Study guide: a nanobody against a Prevotella porin

The target is phosphate-selective porin O and P from Prevotella sp. tf2-5, possibly one domain of it.

Target sequence: MIRNSVIGELHYQPAAHWNLFVKGAVEKASLRKVEAFRNYRTSYTYQAAVQWFPDLTQDARLSLAYVGKSVKYKDGCGLEDYNNNRIELSLIYRIKVY

Starting nanobody sequence: QVQLVESGGGLVQAGDSLTLSCAASGRTDSINSMGWFRQHPGKEREFVASIFWKYGETYYADSVKGRFTISRDDVKNMVYLQMNSLKPEDTAVYYCAANLSPFYTREDALYDYWGQGTQVTVSS

The predicted pose of the binder on its target:
């Protein structure tokens, strides 16, 4: 399988407590040495996320992300297009030891 | 630019253990996390495990939780996947990937750098 992709991202930190992030990717896939399956799959993937640092003196953060995906298949390859979306939440907290 | 090289794949029996290694080189100071994906024949790549560099937090796919362990060696810039209690369903090409973003994701398309893959075959 051969995959070609373009990825782009944008970071923005409007304040010390906040980090914003957007990332997107377009990927085209082909089966090696099969012309009918050249670029048979195209995917679009998006992530938008925010990260909050409640206390800058601690190793603690709360992250919330949206991830969306859209997959398109070439006509006649026997596979159906699909989309999915999800929300991800993560919390990291470390206790400093002096 | 980051380069990733996997090693340690092979043919094993069901119930065996195997350790995969991933060596990172180049601009490794830009990596926030590294992970393992696998691709079964005729299927899309699926997330296996990831580890964040700064704090070492780990994430696993449900299908491997309790059997696989991801770890790292900061000095050697290596990431390992210890695979225990292997099943025929674990047969796949395993890929190492690096994510420059500070956010967790299991989406393969959002990882920035990829290794060439190593074959793991588990016979019954």
């Amino acid at each position: 399988m051969i995959r070609n992709s373009v990825i782009g991202e944008l970071h923005y930190q409007p304040a010390a407590h906040w980090n914003l992030f957007v990332k997107g990717a377009v990927e085209k896939a082909s089966l090696r040495k099969v012309e009918a399956f050249r670029n048979y799959r195209t995917s679009y993937t998006y992530q938008a996320a925010v990260q909050w640092f409640p206390d800058l003196t601690q190793d603690a953060r709360l992250s919330l992300a949206y991830v969306g995906k859209s997959v398109k298949y070439k006509d006649g390859c026997g596979l159906e297009d699909y989309n999915n979306n999800r929300i991800e939440l993560s919390l990291i907290y470390r206790i400093k030891v002096y | 630019q980051v380069q990733l090289v996997e090693s340690g794949g092979g043919l094993v029996q069901a119930g065996d253990s195997l350790t995969l290694s991933c060596a990172a080189s180049g601009r490794t100071d830009s990596i926030n996390s590294m992970g393992w994906f696998r691709q079964h024949p005729g299927k899309e790549r699926e997330f296996v495990a990831s580890i964040f560099w700064k704090y070492g937090e780990t994430y696993y796919a449900d299908s491997v939780k309790g059997r696989f362990t991801i770890s790292r060696d900061d000095v050697k810039n290596m990431v390992y996947l210890q695979m225990n209690s292997l099943k025929p369903e674990d047969t796949a090409v395993y890929y190492c990937a690096a994510n420059l973003s500070p956010f967790y994701t299991r989406e393969d398309a959002l990882y920035d750098y990829w290794g060439q893959g190593t074959q793991v075959t588990v016979s019954s």

Nothing here has been measured at the bench: every structure, and every effect on binding, is a computed prediction.

Ala109 sits in CDR3, the nanobody's third binding loop (residues are numbered straight along each chain as shown, not by an antibody scheme). In the starting design, which is the first working design, its small side chain only grazes the target's Ile7, Ala25 and Thr45. We would like to know whether the A109F mutant should be considered a downgrade from the working design.

Prediction: Yes, a large downgrade. The model finds no dependable placement for this mutant, so there are no new contacts to read. A likely reason is size: Phe is far bulkier than Ala, and this spot may have no room for it. Ala109 stays.

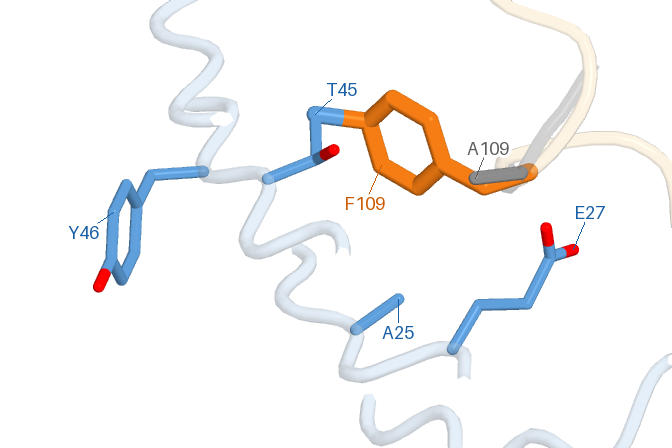
Close-up of A109F, with the old side chain gray, the new one orange, and the target's Ala25, Glu27, Thr45 and Tyr46 in blue. These views use one predicted model apiece and draw its polar contacts as dashes; a bond that most other predictions lack is treated as absent in the text.

Tyr104, also in CDR3, touches the target through its backbone, which hydrogen-bonds to the target's Gln47. Suppose Y104W is introduced into the binder. What happens to its binding?

Prediction: It likely improves. Trp104 now lies against the target's Glu88. Nearby, the binder's Thr105 gains a hydrogen bond to Glu88, Lys54 a salt bridge with the target's Asp59, and Tyr55 contact with the target's Ile92, while Glu107 loses its packing against the target's Arg86. The larger aromatic surface of Trp plausibly helps. The swap is carried forward into the working design.

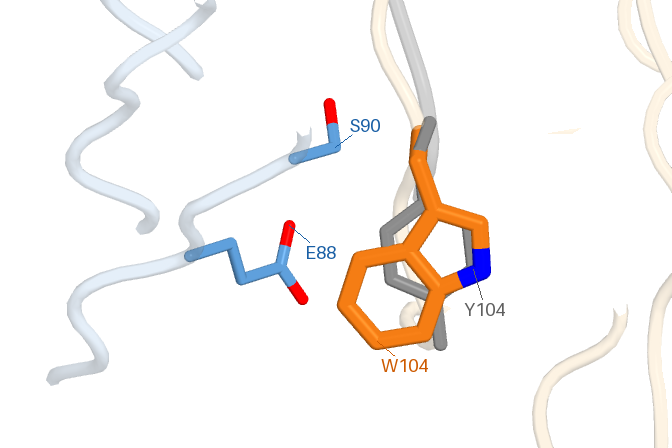
Close-up of Y104W, with the target's Glu88 and Ser90 drawn.

Two swaps come together in CDR2, the second binding loop: F52Y and Y55P. Phe52 packs against the target's Ile92. Tyr55 hydrogen-bonds to the target's Asp59 and also rests on Asp59, Ile92 and Arg94. Please excuse the basic question, but what does this pair do to affinity for the target?

Prediction: It leaves it about where it was. Tyr52 keeps the contact with Ile92, and Pro55 still touches Ile92 and Arg94. The contacts with Asp59 disappear, including the salt bridge from the binder's Lys54. Perhaps those contacts add little, though two swaps at once could also mask each other. Neither is kept.

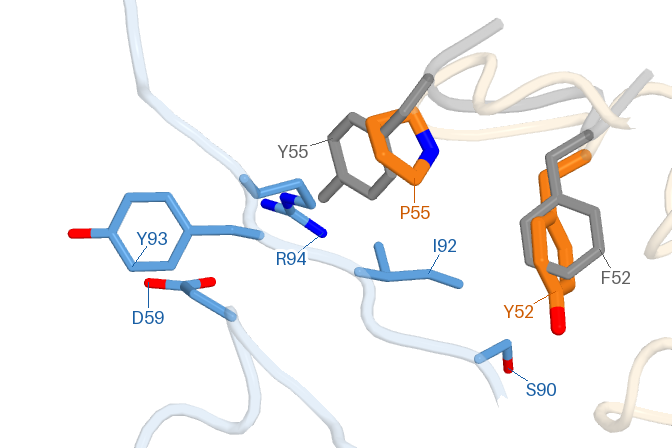
Close-up of F52Y and Y55P, with the target's Asp59, Ser90, Ile92, Tyr93 and Arg94 drawn.

Tyr55 comes up again, now alone, with the same contacts to the target's Asp59, Ile92 and Arg94. Is the Y55G mutant predicted to bind the target more strongly?

Prediction: No, it appears comparable. Gly55 has no side chain to offer and only brushes Arg94, and Lys54 again loses its salt bridge with Asp59. Elsewhere, the binder's Glu57 gains a hydrogen bond to the backbone of the target's Tyr93, and Pro102 gains packing against the target's Phe21. These gains may offset the losses. The working design keeps Tyr55.

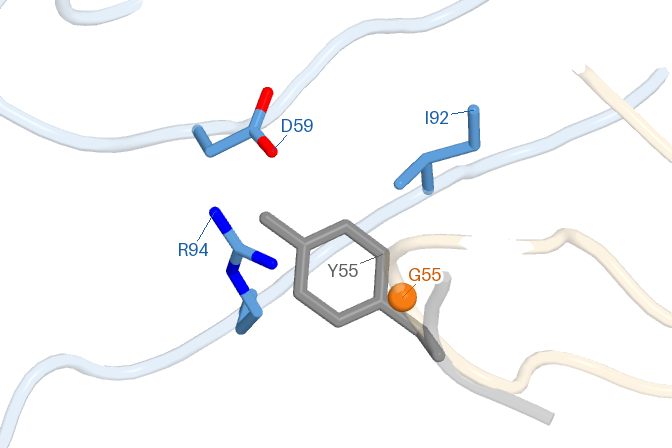
Close-up of Y55G, with the target's Asp59, Ile92 and Arg94 drawn.

Trp104, now part of the working design, lies against the target's Glu88. What consequence does W104K have for the binding of the binder to the target?

Prediction: Binding becomes much weaker. No trustworthy pose emerges, so Lys104 has no contacts to describe. On charge alone, Lys might seem a good partner for Glu88. The loss of the broad aromatic surface probably matters more here. Trp104 stays.

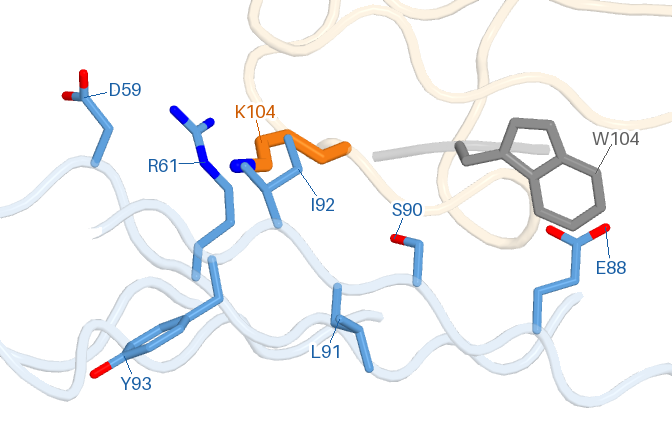
Close-up of W104K laid onto the earlier design's pose, with the target's Asp59, Arg61, Glu88, Ser90, Leu91, Ile92 and Tyr93 drawn.

Leu110 in CDR3 packs its greasy side chain against the target's Lys23, Thr45 and Gln47, and its backbone hydrogen-bonds to Lys23. Should L110Q be avoided?

Prediction: Yes, binding drops sharply. The complex is no longer modelled with any confidence, so new contacts cannot be listed. Gln is close to Leu in size but polar, which suggests that this position needs a hydrophobic side chain. The swap is dropped.

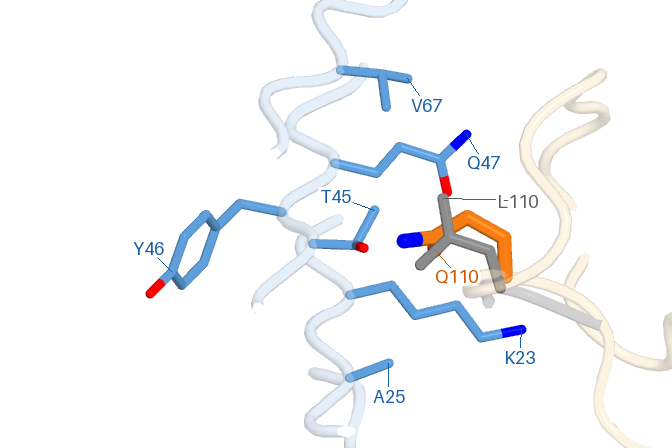
Close-up of L110Q laid onto the earlier design's pose, with the target's Lys23, Ala25, Thr45, Tyr46, Gln47 and Val67 drawn.

The same Leu110, with the same contacts to the target's Lys23, Thr45 and Gln47, is now replaced by something smaller. Should the L110S mutant be considered a downgrade from the working design?

Prediction: Yes, a large downgrade. Again the model cannot settle on a placement. Ser is both polar and short, so it probably cannot replace the hydrophobic packing of Leu. Leu110 remains.

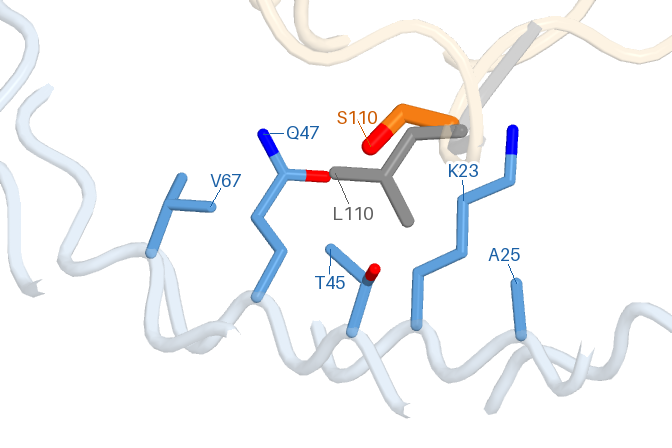
Close-up of L110S laid onto the earlier design's pose, with the target's Lys23, Ala25, Thr45, Gln47 and Val67 drawn.

Back in CDR2, Tyr55 still hydrogen-bonds to the target's Asp59 and rests on Asp59, Ile92 and Arg94. Suppose Y55E is introduced. What happens to binding?

Prediction: It likely improves. Glu55 forms a salt bridge with the target's Arg61, keeps contact with Ile92, and makes a backbone hydrogen bond to Arg94. There is a cost: Glu55 sits near the like-charged Asp59, and Lys54 loses its salt bridge there. Trp104 also gains contact with the target's Ser90, and Ala109 with Thr45. The opposite charges of Glu55 and Arg61 are the likeliest reason, since the uncharged Gly made no difference here. Glu55 joins the working design.

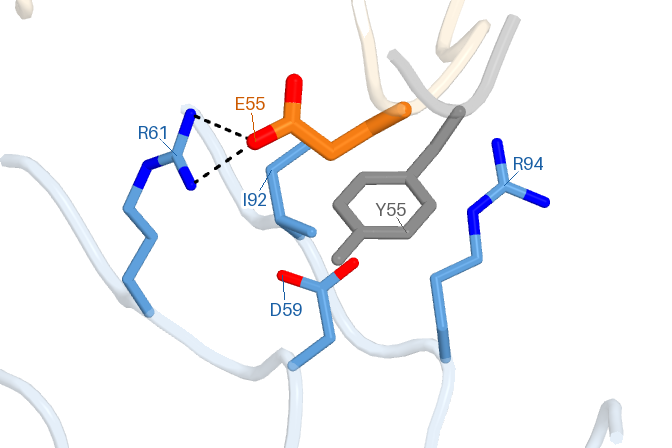
Close-up of Y55E, with the target's Asp59, Arg61, Ile92 and Arg94 drawn.

Two more swaps arrive together: E57N in CDR2 and F103I in CDR3. Glu57 packs against the target's Ile92, and Phe103 against the target's Phe21. What does this pair do to affinity for the target?

Prediction: It raises it. Asn57 touches Ile92 and Tyr93, and its side chain hydrogen-bonds to the backbone of Tyr93. Ile103 packs against Phe21, Gln47, Ala49 and Gln51. Glu55 also gains contact with Tyr93, and the backbone of Pro102 a hydrogen bond to Arg61. In exchange, Ser101 loses its hydrogen bond to Lys23, and Pro102 its contact with the target's His11. The wider contact at both positions may explain the gain, but nothing here shows which swap matters. Both are carried forward.

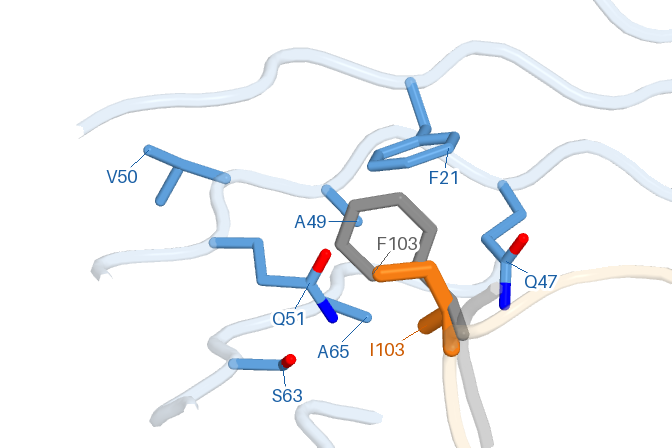
Close-up of F103I, with the target's Phe21, Gln47, Ala49, Val50, Gln51, Ser63 and Ala65 drawn.

Next come P102Q and A109W, both in CDR3. Pro102 packs against the target's Phe21, and its backbone hydrogen-bonds to Gln51 and Arg61. Ala109 packs against the target's Thr45. Is this double mutant predicted to bind the target more strongly?

Prediction: No, it appears to bind far more weakly. Gln102 keeps every contact that Pro102 had. Trp109 reaches different target residues, Ser43, Lys69 and Val71, while two of the binder's salt bridges vanish: Glu44 with Arg41, and Asp108 with Lys69. The bulk of Trp is the likelier culprit, though the pair is not tested apart. Neither swap is kept.

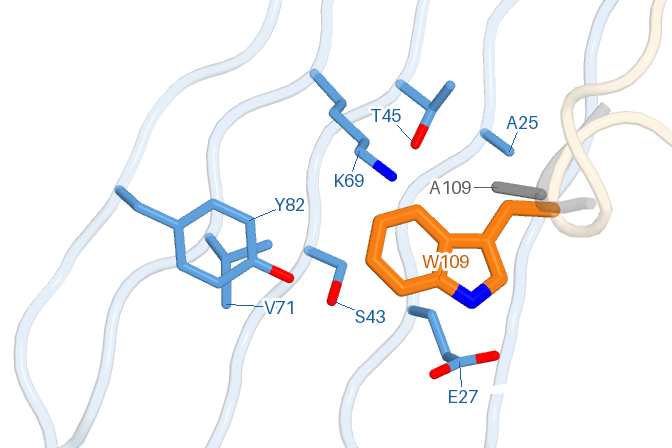
Close-up of A109W, with the target's Ala25, Glu27, Ser43, Thr45, Lys69, Val71 and Tyr82 drawn.

Another pair follows: F52L in CDR2 and D112G in CDR3. Phe52 packs against the target's Ile92, and Asp112 forms a salt bridge with the target's Lys23. What consequence does the pair have for binding?

Prediction: Binding becomes much weaker. The predicted complex is too uncertain to read contacts from. Gly cannot pair with the charge on Lys23, which may be the main loss, but the two swaps are not separated here. The working design is unchanged.

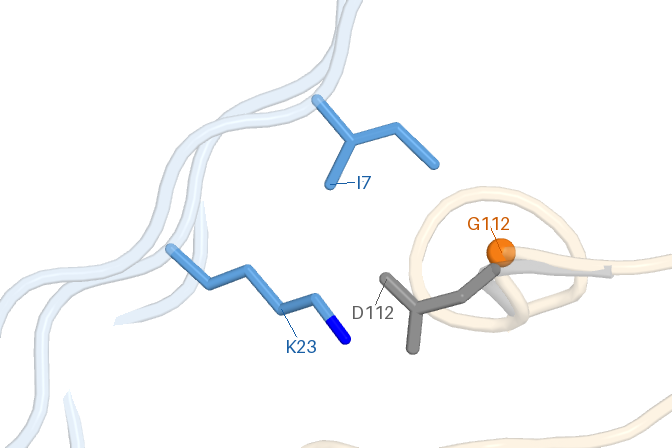
Close-up of D112G laid onto the earlier design's pose, with the target's Ile7 and Lys23 drawn.

Ser101 in CDR3 hydrogen-bonds to the target's Glu9. Should S101A be avoided?

Prediction: Yes, binding drops sharply. No reliable pose results. Ala is nearly the same size as Ser but lacks the hydroxyl group, so the lost hydrogen bond is a reasonable suspect, even if the size of the drop is surprising for so small a change. Ser101 stays.

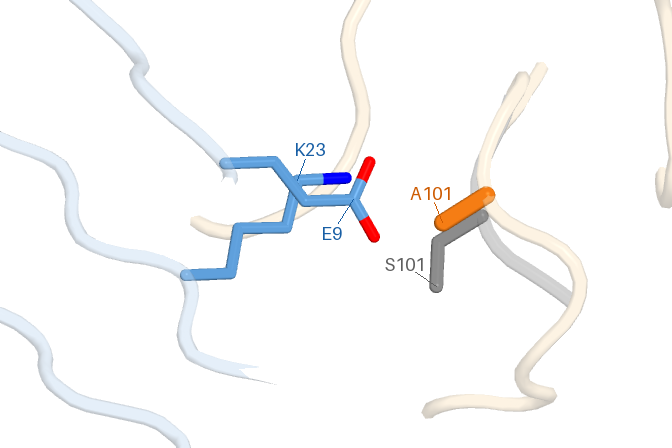
Close-up of S101A laid onto the earlier design's pose, with the target's Glu9 and Lys23 drawn.

Asp108 in CDR3 forms a salt bridge with the target's Lys69. Should the D108H mutant be considered a downgrade from the working design?

Prediction: Yes, a large one. The model loses confidence in where the binder sits. His carries no negative charge and can even be positive, so it probably cannot satisfy Lys69 as Asp does. Asp108 is retained.

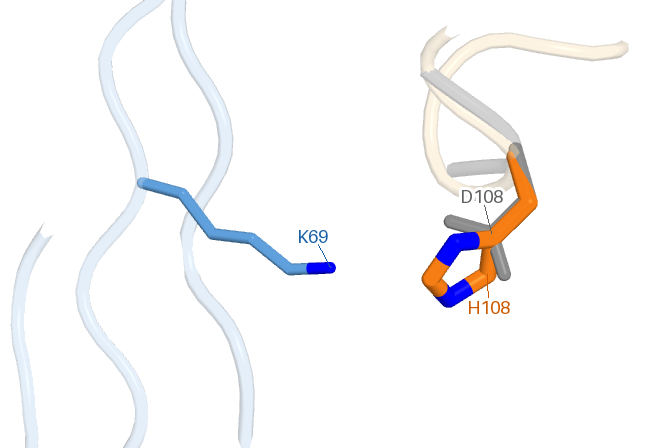
Close-up of D108H laid onto the earlier design's pose, with the target's Lys69 drawn.

Asp112, the salt-bridge partner of the target's Lys23, is now changed on its own. Suppose D112M is introduced. What happens to binding?

Prediction: It probably weakens a great deal. No usable placement comes out of the modelling. Met is uncharged, so the likely loss is the pairing with Lys23. The swap is not kept.

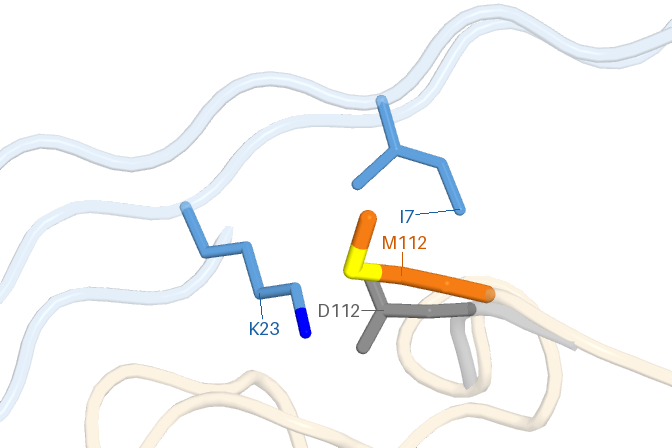
Close-up of D112M laid onto the earlier design's pose, with the target's Ile7 and Lys23 drawn.

The same Asp112, with the same salt bridge to the target's Lys23, now meets an aromatic replacement. What does D112F do to affinity for the target?

Prediction: It reduces it, plainly but less drastically than D112M. This time the pose holds: Phe112 packs against the target's Ile7, while the binder's Leu110 loses its contact with Val67. The new hydrophobic contact apparently does not repay the lost salt bridge. Asp112 stays.

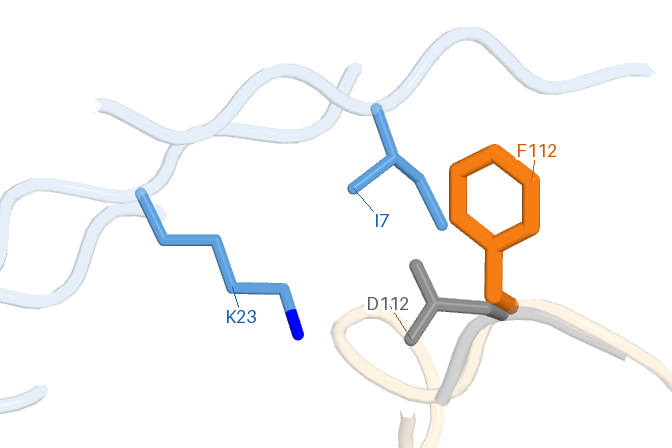
Close-up of D112F, with the target's Ile7 and Lys23 drawn.

Pro102 packs against the target's Phe21, and its backbone hydrogen-bonds to Gln51 and Arg61. Is the P102S mutant predicted to bind the target more strongly?

Prediction: No, it appears comparable. Ser102 keeps both backbone hydrogen bonds and adds one from its side chain to Gln51, but it gives up the packing on Phe21. A polar contact seems to be traded for a hydrophobic one at no net gain. Pro102 remains.

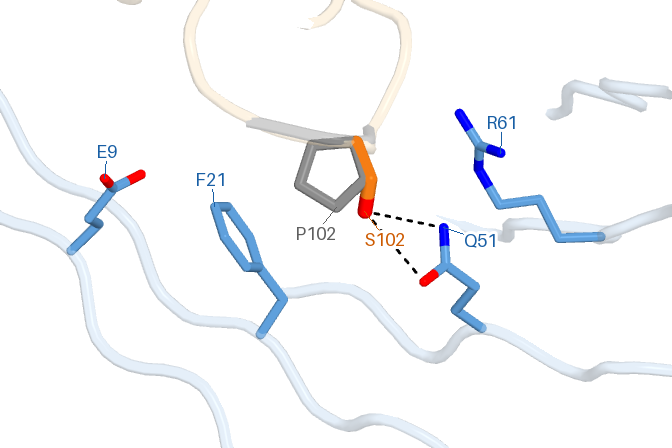
Close-up of P102S, with the target's Glu9, Phe21, Gln51 and Arg61 drawn.

Ile103 packs against the target's Phe21, Gln47, Ala49 and Gln51. What consequence does I103T have for binding?

Prediction: Almost none; binding is about unchanged. Thr103 keeps Phe21 and gains a hydrogen bond to the target's Ser63, but loses the other three contacts. Ser101 regains its hydrogen bond to Lys23 and touches Phe21, Pro102 regains His11, and Trp104 lets go of Ser90. Thr is similar in size to Ile but more polar, so the new hydrogen bonds may balance the lost packing. Ile103 is kept.

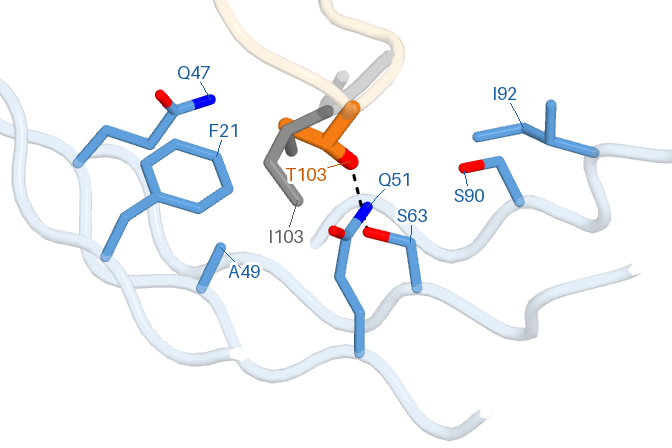
Close-up of I103T, with the target's Phe21, Gln47, Ala49, Gln51, Ser63, Ser90 and Ile92 drawn.

Ser101, which hydrogen-bonds to the target's Glu9, is tried once more. Should S101G be avoided?

Prediction: Yes, binding drops sharply. The mutant gets no dependable pose. Like Ala, Gly has no hydroxyl group to offer Glu9, which fits the same explanation. Ser101 stays.

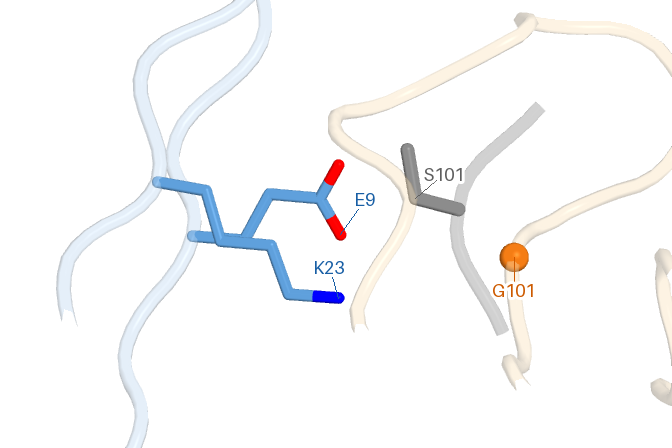
Close-up of S101G laid onto the earlier design's pose, with the target's Glu9 and Lys23 drawn.

That was the last mutant. The best design overall is the working design as it now stands, the starting nanobody with Y104W, Y55E, E57N and F103I. It is predicted to bind far better than the start.

Final design sequence: QVQLVESGGGLVQAGDSLTLSCAASGRTDSINSMGWFRQHPGKEREFVASIFWKEGNTYYADSVKGRFTISRDDVKNMVYLQMNSLKPEDTAVYYCAANLSPIWTREDALYDYWGQGTQVTVSS

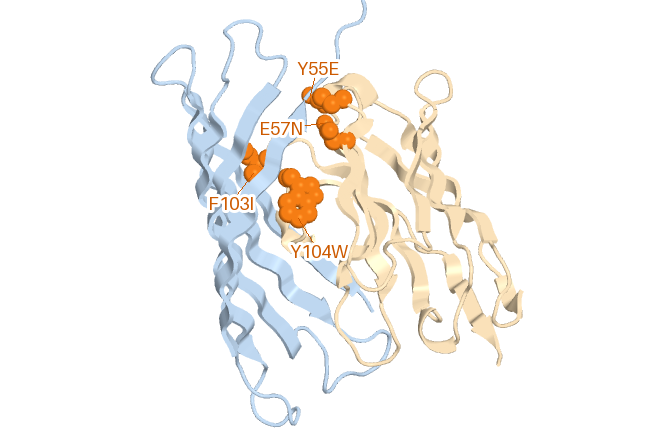
The whole final complex, with the target pale blue, the binder pale orange, and the side chains that differ from the start shown as orange spheres.

What does this target want from a binder? The predictions favor acidic side chains opposite its basic residues. Asp112 faces Lys23, and Gly (in a pair), Met and Phe all do worse there. Asp108 faces Lys69, where His fails. Glu55 faces Arg61 and is predicted to beat Tyr, while Gly alone, and Pro in a pair, merely match Tyr. Glu107 also forms salt bridges, with Lys69 and Arg86, but it is never tested.

Position 104 favors a large aromatic: Trp is predicted to beat Tyr, and Lys fails. Position 110 favors hydrophobic Leu, since polar Gln and Ser both fail. Position 101 favors Ser, whose hydroxyl group meets Glu9; neither Ala nor Gly can replace it. Position 109 favors a small residue, as Phe fails alone and Trp fails in a pair.

Other positions are more forgiving. Pro and Ser look equivalent at 102, as do Ile and Thr at 103. Asn57 and Ile103 arrived together, so their separate value is unknown. At 52, Tyr is tolerated in one pair, and Leu appears only in a pair that fails.

The things to avoid, then, are removing the acids that face Lys23 and Lys69, putting bulk at 109, placing polar side chains at 110, and losing the hydroxyl group at 101.